# Reshaping a minibinder for a bacterial DUF3224 protein

The target was a bacterial DUF3224 domain-containing protein.

Target sequence: MTRHAPAFGLAIALAILTGCSASQHAMKGSAEPMTTAATHHAEGPFDVNITPTADEGTPGRMMLDKTYHGDMTGEATGQMLTAMTDVRGSAGYVAIERFEGTLHGKRGAFSLQHNGVMTRGEPSLTVTVVPDSATDELAGLRGMMAIDIREGGAHFYTLDYWFEAPPAQ

Starting minibinder: MKKVVIVKFGNATVVFDASKLNAHTVREVFFDDYVTDAKVEKIGDDKYRITLEVNGKEYVFEPKEEDA

Structure prediction before any mutation:
């Protein structure tokens, strides 16, 4: 019998549900029309060339040149600013990059904003499509990107995205 | 004469100024790759050992200095 006596504490089940409100939000739509556009998933590898430009101090600064492959196909350029610390695994960065190419065959450009911290080895990174930064066939693009570094340093991205109508005018 | 050290970690390529090559600059450059720690050792007159810790794994490079 137990033992699911999950130590109660484990309001883990509850916390999971609460922490997974996103999934419940995603399933909620019964009471009002879902106005959220369908979410799409893109993925692939990317190459990056990094050119450090600041000598020392905070913030550090890097120039980024990326080539995206797969569902996003094109080039991006950007810059990264960093704040490093003397504590192992603790640092922060921000970046802006602009992609130009195709996303699932739709042509256009858009910007991505990075916000990342690492706290004694624990990473927390968000990469977001800058709202209303997209052009041409990608107008209205919104989304979030994740970066995955696989064995051997293989660099992969995922982009979960949707389209929003432009502002009424 | 400026000397450089080139590191290729998978799909990422970095050209370091050799006079500024140390654990701090390596961590800074590879931060977007989730590098949690780095070590730089000079192992010869013009050769280095660079160790990166990424996702709990270590990657080791032994590049030489080159003329820029």
């Amino acid at each position: 019998m137990t033992r699911h006596a999950p130590a109660f504490g484990l309001a883990i089940a509850l916390a999971i549900l609460t922490g997974c409100s996103a999934s419940q939000h995603a399933m909620k739509g019964s009471a009002e029309p879902m106005t959220t556009a369908a979410t799409h998933h893109a993925e692939g590898p990317f190459d990056v060339n990094i050119t450090p430009t600041a000598d020392e101090g905070t913030p550090g600064r890097m120039m980024l040149d990326k080539t995206y492959h797969g569902d996003m196909t094109g080039e991006a350029t950007g810059q990264m600013l960093t704040a490093m610390t003397d504590v192992r695994g603790s640092a922060g960065y921000v970046a802006i990059e602009r992609f130009e190419g195709t996303l699932h065959g739709k042509r256009g450009a858009f910007s991505l904003q990075h916000n990342g911290v690492m706290t004694r080895g624990e990473p927390s990174l968000t990469v977001t499509v800058v709202p209303d930064s997209a052009t041409d066939e990608l107008a209205g693009l919104r989304g979030m990107m994740a970066i995955d570094i696989r064995e051997g340093g293989a660099h992969f991205y995922t982009l979960d995205y949707w389209f929003e109508a432009p502002p009424a005018q | 004469m400026k000397k450089v050290v080139i590191v290729k970690f998978g799909n990422a390529t970095v050209v370091f100024d050799a006079s500024k090559l140390n654990a701090h600059t390596v961590r800074e450059v590879f931060f977007d790759d989730y590098v949690t720690d780095a070590k730089v050792e000079k192992i010869g007159d013009d050769k280095y050992r660079i160790t990166l810790e990424v996702n709990g794994k270590e990657y080791v490079f032994e590049p030489k200095e080159e003329d820029a």

All structures and binding effects here are model predictions, and experiments might show something different.

## The second strand and its neighbours

The first variant combined A12W/K20R. The binder's Ala12, in strand 2, only grazed target Val48 and His155, while Lys20, in a loop, just reached target Asp55. The predicted effect was to weaken binding, so the starting design remained the reference, the best so far and the basis for the next variant. Trp12 lay against target Val48, Ile50 and His155, and Arg20 formed a salt bridge with Asp55. However, binder Asn11 lost its hydrogen bond to target Asp47, suggesting that the bulky ring disturbed its neighbours.

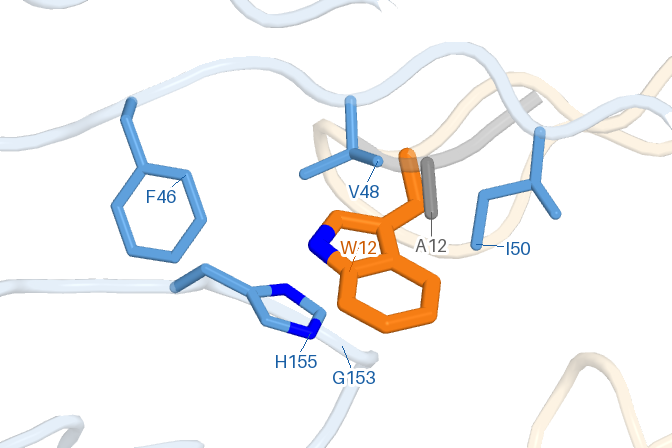
A12W, with the old side chain in gray, the new one in orange and target residues, including Val48, Ile50 and His155, in blue. Here and below, any dashes link polar atoms that lie close in one sampled model; some don't hold up in repeat predictions, and the text doesn't count them.

F9R/V35M replaced Phe9 in strand 1, which rested on target Ile149 and Gly153, and loop residue Val35, which brushed target Met118. This binder was predicted to fall far short of the reference. It could not be placed reliably on the target, leaving no contacts to interpret, though a charge may be a poor substitute for Phe9's nonpolar ring.

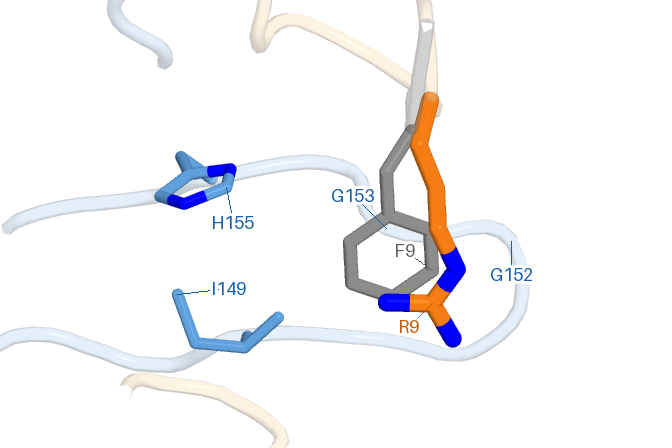
F9R beside target Ile149, Gly152, Gly153 and His155.

Next came T13F/V29I. The backbone of Thr13, in strand 2, paired with target Val48 and Ile50, and Val29, in the helix, touched target Ile50, Pro52 and Met62. The computed verdict was a much worse binder, again without a dependable pose. Both replacements added bulk, so crowding is a plausible cause.

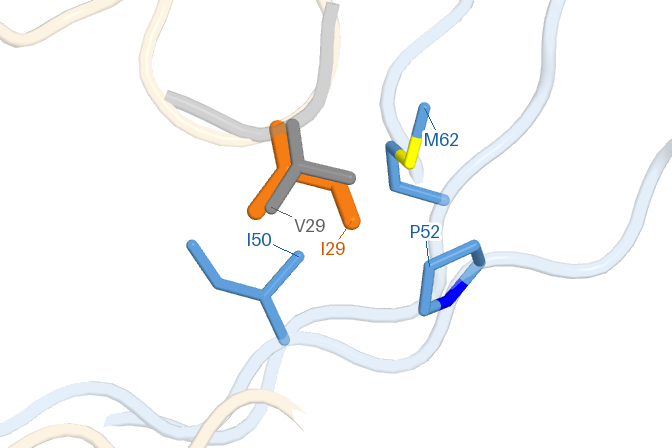
V29I near target Ile50, Pro52 and Met62, with the variant laid onto the earlier design's pose.

## The loop after the helix

Y34R/Y59L removed two binder tyrosines. Tyr34, in this loop, lay against target Met118, Pro123, Leu125 and Ile149 and hydrogen-bonded to the Ile147 backbone. Tyr59, in strand 5, bonded to the backbone of target Gly152. Set side by side, variant and reference were predicted to bind about equally. Arg34 kept only Pro123 and Leu59 made no lasting contact, so neither ring appeared essential.

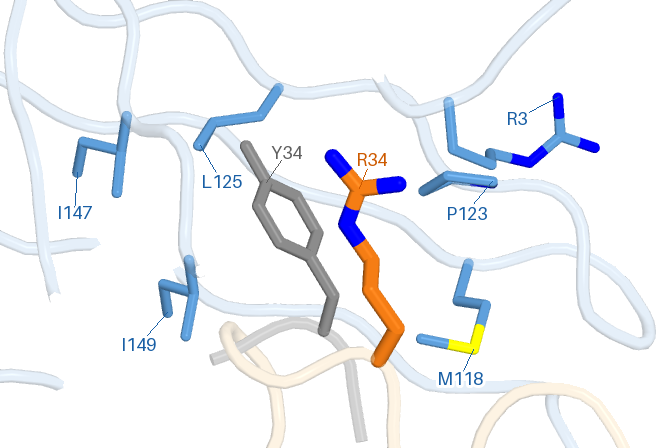
Y34R with target Met118, Pro123, Leu125, Ile147 and Ile149.

D32G removed the side chain of loop residue Asp32, which had touched and hydrogen-bonded to target Tyr93. With this replacement, the binder was expected to bind far more tightly, and it became the reference. Gly32 only skimmed target Met80 and Tyr93, so its own contacts did not explain the gain. Holding a carboxylate against a largely nonpolar surface may have cost more in lost hydration than the hydrogen bond repaid. Glycine may also have let the loop turn with less strain.

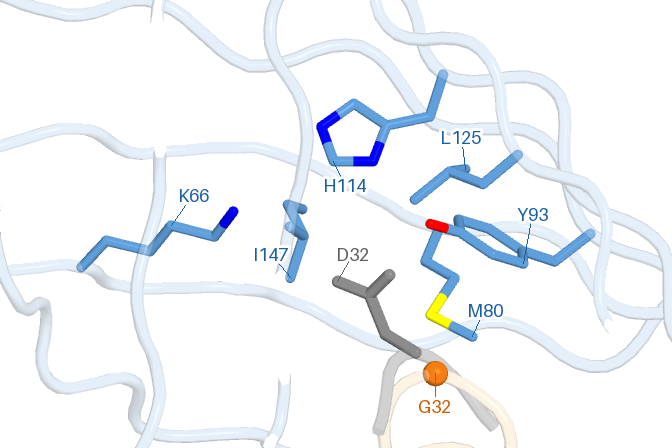
D32G with target residues including Met80, Tyr93 and Leu125.

F31L/Y34N changed the same loop. Phe31 covered target Ala91, Gly92, Tyr93, Val117 and Met118, while Tyr34 now touched target His4, Met118, Pro123 and Ile149. The pair strengthened predicted binding and was carried forward with D32G. Leu31 settled against target Thr82, Ala91 and Tyr93, and Asn34 against Met118 and Pro123. Smaller side chains may have seated the loop more comfortably, although neither replacement was tested alone.

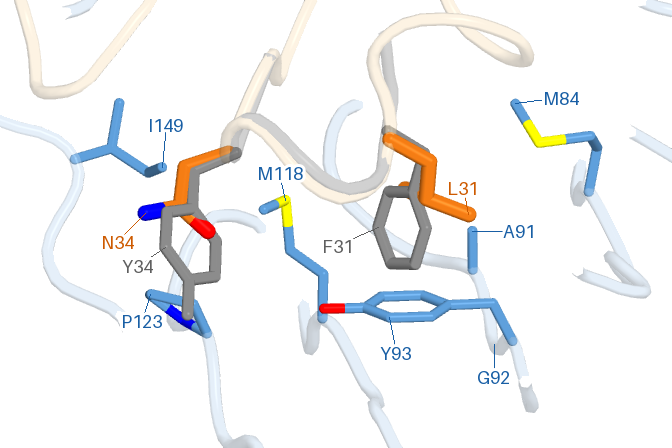
F31L/Y34N with target residues including Ala91, Tyr93, Met118 and Pro123.

## The helix and the flanking strands

K20Q/R27E altered two positive residues. The binder's Lys20 by now formed a salt bridge with target Asp55, and Arg27, in the helix, leaned on target Met84 and bonded to the Thr85 backbone. In the prediction, this binder badly underperformed the reference. The pose shifted, Gln20 touched target Pro6, and Glu27 had no steady partner. Glutamine cannot form a salt bridge, and glutamate cannot donate a hydrogen bond to a backbone carbonyl, so either loss could have contributed.

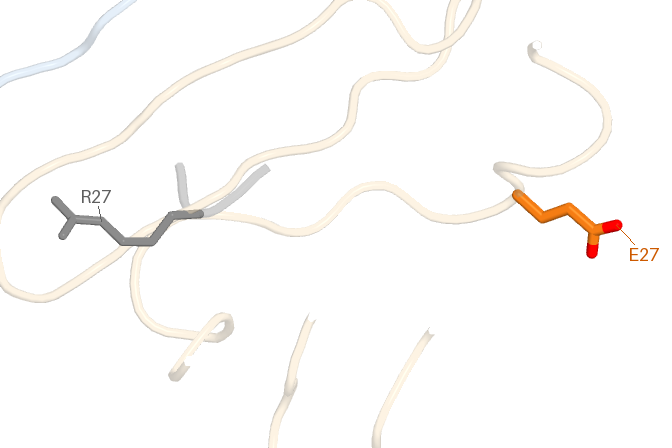
R27E, with the old binder laid onto the new pose and no target residue near enough to draw.

F9L/T36H changed Phe9, then lying over target Gly152 and Gly153, and Thr36 in strand 3, which paired with the target's Gly89 backbone and touched Gly121. The modelled result was a much poorer binder. His36 kept the pairing and added a bond to Gly121, but Leu9 scarcely reached the target, and binder Tyr59 lost its bond to Gly152. A flat ring may cover exposed glycine backbone better than leucine does, though His36 could share the blame.

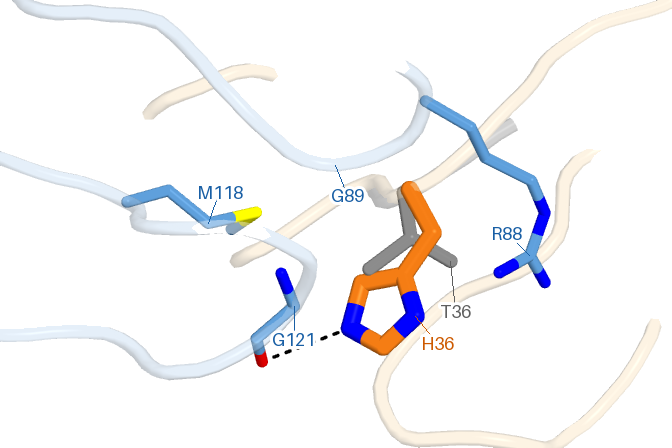
T36H beside target Arg88, Gly89, Met118 and Gly121.

V29A/V54F trimmed Val29, the helix residue against target Ile50, Pro52 and Met62, and enlarged Val54 in strand 4, which had no stable target contact. Compared with the reference, the variant was predicted to bind more tightly, and both replacements were kept. Ala29 touched its old partners only lightly, Phe54 reached target Ile149 and Arg150, and binder Val15 gained a backbone bond to target Ile50. The gain could reflect the new aromatic contact, closer strand pairing allowed by alanine, or both.

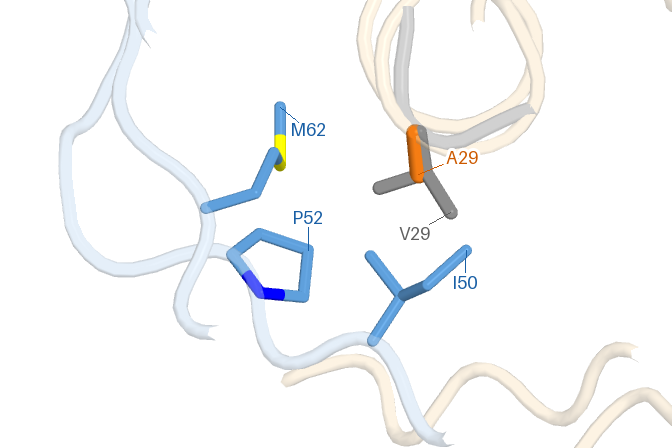
V29A facing target Ile50, Pro52 and Met62.

R27K exchanged the helix arginine that touched target Met84 and bonded to Thr85. With lysine there, the binder was expected to bind about as tightly, and the reference stayed. Lys27 kept the Met84 contact without the hydrogen bond. A long, positive side chain therefore seemed sufficient.

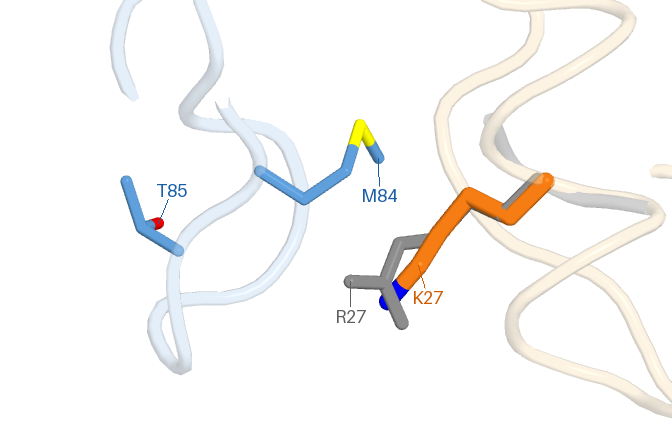
R27K beside target Met84 and Thr85.

## The turn and the polar contacts

G10N/D37Y replaced Gly10, in the turn between the first two strands, which made a backbone bond to target Gly152, and Asp37 in strand 3, which lay against target Arg88. The computed effect was weaker binding. Asn10 bonded to Gly152 and touched target Gly153 and Ala154, while Tyr37 stayed on Arg88. Binder Asn11 lost its backbone bond to Gly153, hinting that the turn relied on glycine's flexibility. Removing a negative charge beside Arg88 may also have mattered.

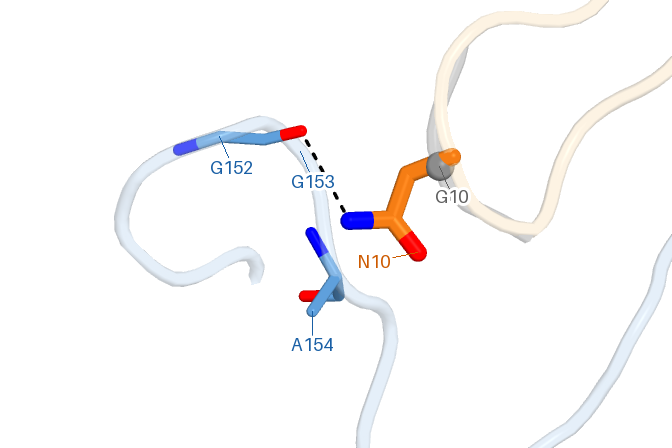
G10N with target Gly152, Gly153 and Ala154.

D33N/T36S changed loop residue Asp33, hydrogen-bonded to target His155, and Thr36, now against target Met118 and Gly121. This binder roughly matched the reference in predicted binding and was not retained. Asn33 preserved the bond, while Ser36 touched Met118 and paired with the target's Gly89 backbone. Position 33 apparently did not need a charge to engage the histidine.

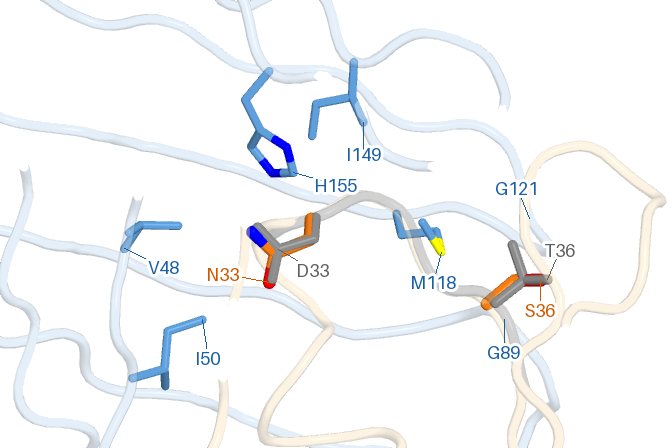
D33N/T36S with target residues including Gly89, Met118, Gly121 and His155.

V15E/E28N involved Val15 in strand 2, paired by its backbone with target Ile50, and Glu28 in the helix, which touched target Met62 and Met84 and bonded to Thr82. The prediction pointed to a neutral change, leaving the reference in place. Glu15 kept the pairing, which requires no particular side chain, and Asn28 kept the bond and both methionine contacts, probably explaining the tolerance.

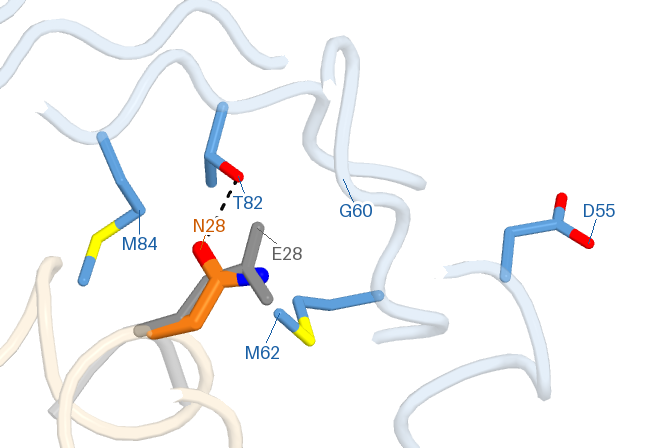
E28N with target residues including Met62, Thr82 and Met84.

## The face and edge of the target's sheet

L31Q/N34L swapped polarities in the loop after the helix. Leu31 had rested on target Thr82, Ala91 and Tyr93, and Asn34 on target Pro123 and Ile149. Variant and reference came out about level in modelled binding, so neither replacement was kept. Gln31 bonded to the backbone of target Gly92 and Tyr93, perhaps offsetting the cost of burying its amide. Leu34 added a contact with target Met118, without evident benefit.

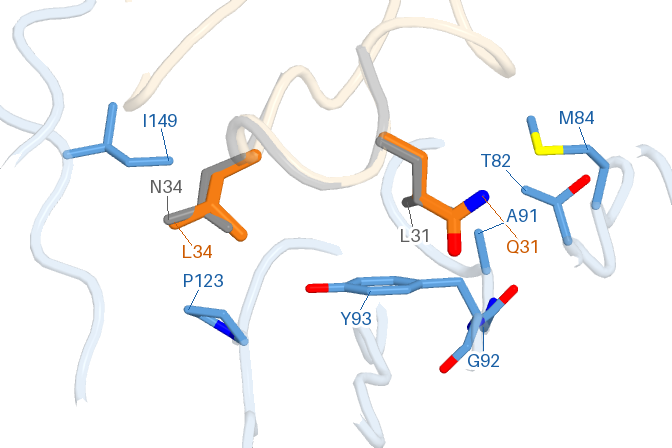
L31Q/N34L with target residues including Ala91, Gly92, Tyr93, Pro123 and Ile149.

A12Q/D37E lengthened Ala12, lightly touching target Val48 and His155, and Asp37, against target Arg88. With these replacements, the binder was expected to bind less tightly. Gln12 pressed against target Val48 and Ile50 and Glu37 stayed on Arg88, but binder Asp33, Asn34 and Thr36 each lost some packing. As with tryptophan, a larger residue at position 12 may have unsettled nearby contacts.

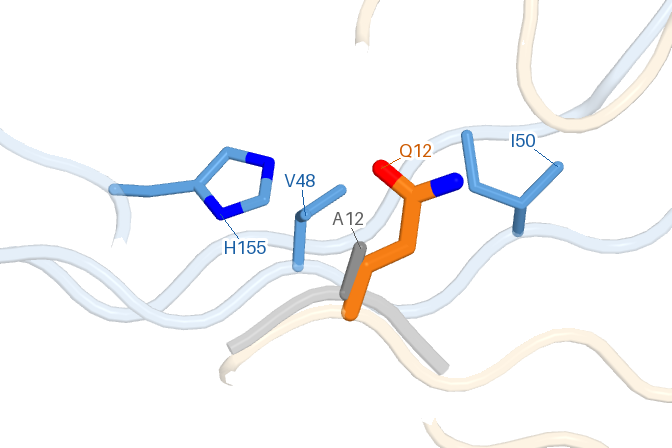
A12Q beside target Val48, Ile50 and His155.

N11G/L31Y paired another change at Leu31, on target Thr82, Ala91 and Tyr93, with one in the binder's turn. There, Asn11 hydrogen-bonded to target Asp47 and to the backbones of Val48, Gly153 and His155. The replacements sharply weakened predicted binding. Gly11 retained only the bonds to Val48 and Gly153, while Tyr31 bonded to the backbones of target Ala91 and Met118. Losing the asparagine's network was a likely cause, although tyrosine may also have been too large.

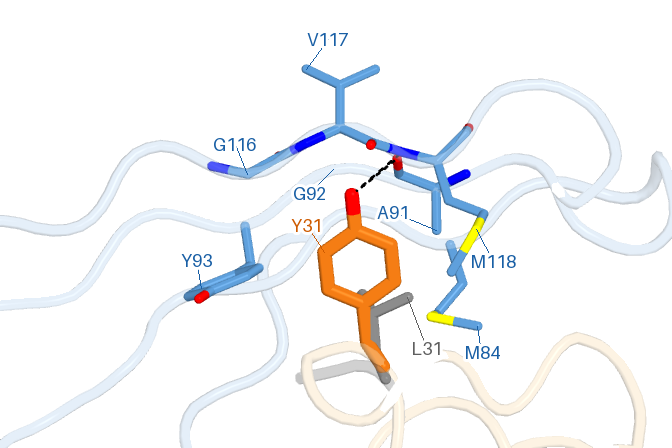
L31Y with target residues including Ala91, Tyr93, Val117 and Met118.

L31R/Y59R put arginines in place of Leu31, on that same patch, and Tyr59, bonded to target Gly152. This binder was predicted to trail the reference. Arg31 spread onto target Met84 and Met118, Arg59 hardly reached target Glu151 and Gly152, and binder Arg27 lost its hold on Met84 and Thr85. Since an earlier variant tolerated losing Tyr59, a bulky charge at position 31 was the likelier problem.

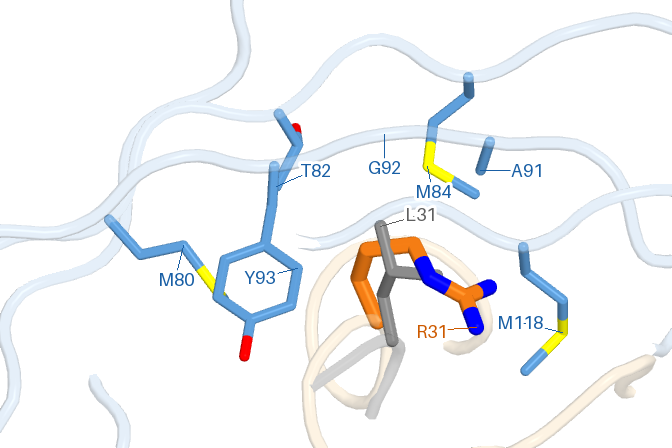
L31R with target residues including Thr82, Met84, Tyr93 and Met118.

## The rim of the interface

G10A/E28F replaced Gly10, bonded to the target's Gly152 backbone, and Glu28, which contacted target Met62, Thr82 and Met84. The prediction marked it as a worse binder. Phe28 touched a broad patch that included target Pro52, Asp55 and Arg61, but gave up the Thr82 hydrogen bond. Ala10 rested on target Gly153 without the Gly152 bond, and binder Asn11 and Val15 also lost backbone bonds. The extra packing apparently could not make up for the disrupted pairing.

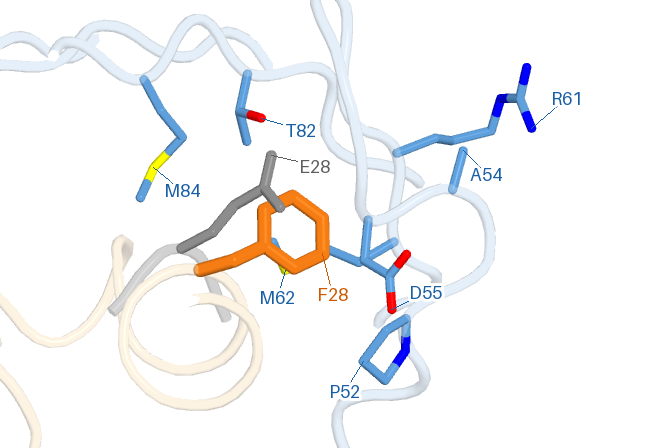
E28F with target residues including Pro52, Asp55, Met62, Thr82 and Met84.

K57S replaced the strand 5 lysine that formed a salt bridge with target Glu151. Against the reference, the variant showed about the same predicted binding and was not adopted. Ser57 made no persistent contact, suggesting that the bridge contributed little, as is common where water competes for the charges.

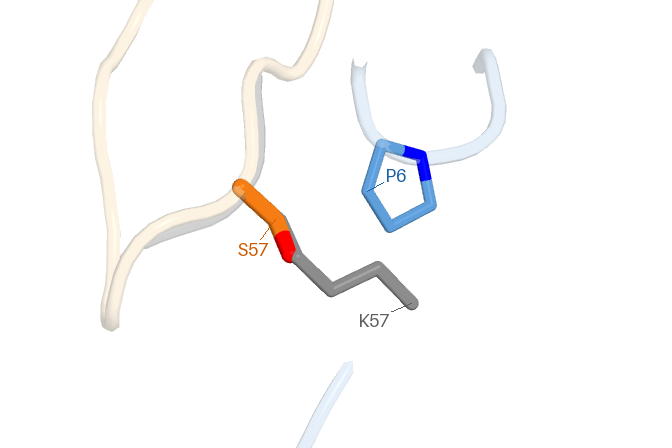
K57S with target Pro6, the old binder laid onto the new pose.

## The interface as a whole

The best design carried V29A/F31L/D32G/Y34N/V54F and was predicted to bind far better than the starting design, with a confidently modelled interface.

Final sequence: MKKVVIVKFGNATVVFDASKLNAHTVREAFLGDNVTDAKVEKIGDDKYRITLEFNGKEYVFEPKEEDA

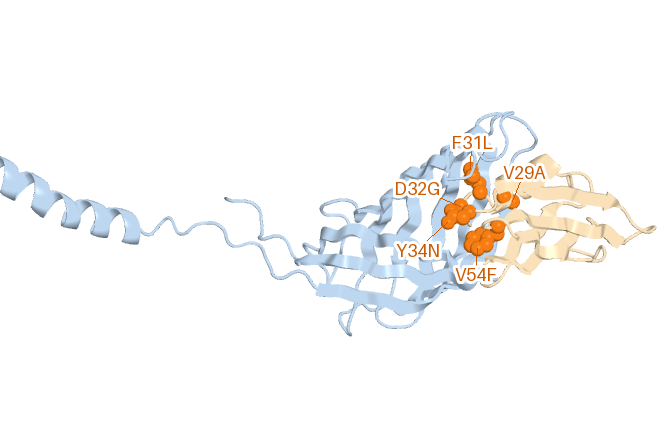
The final complex, with the target in pale blue, the binder in pale orange and side chains that differ from the start as orange spheres.

The predictions favor a binder whose turn and second strand, positions 10 to 15, pair with the backbone of target Val48, Ile50, Gly152 and Gly153. On the binder, that appears to call for an aromatic ring at 9, glycine at 10, asparagine at 11 and a small residue at 12. Most replacements came in pairs, so these preferences remain inferences.

The clearest single preference is for glycine over aspartate at binder position 32, facing target Met80 and Tyr93. The predictions also favor a long, positive side chain at 27, a hydrogen-bonding one at 28, and a medium-sized, uncharged one at 31, along with alanine at 29 combined with phenylalanine at 54. Positions 15, 34 and 57 appear more forgiving, and 33 and 36 accept conservative changes.

The changes to avoid appear to be added bulk in the binder's turn or at positions 12 and 13, a negative charge at 27, and a charge at 31 or 32. Larger side chains often touched more of this target while predicted binding fell, so the predictions favor protecting the backbone pairing before reaching for extra contact.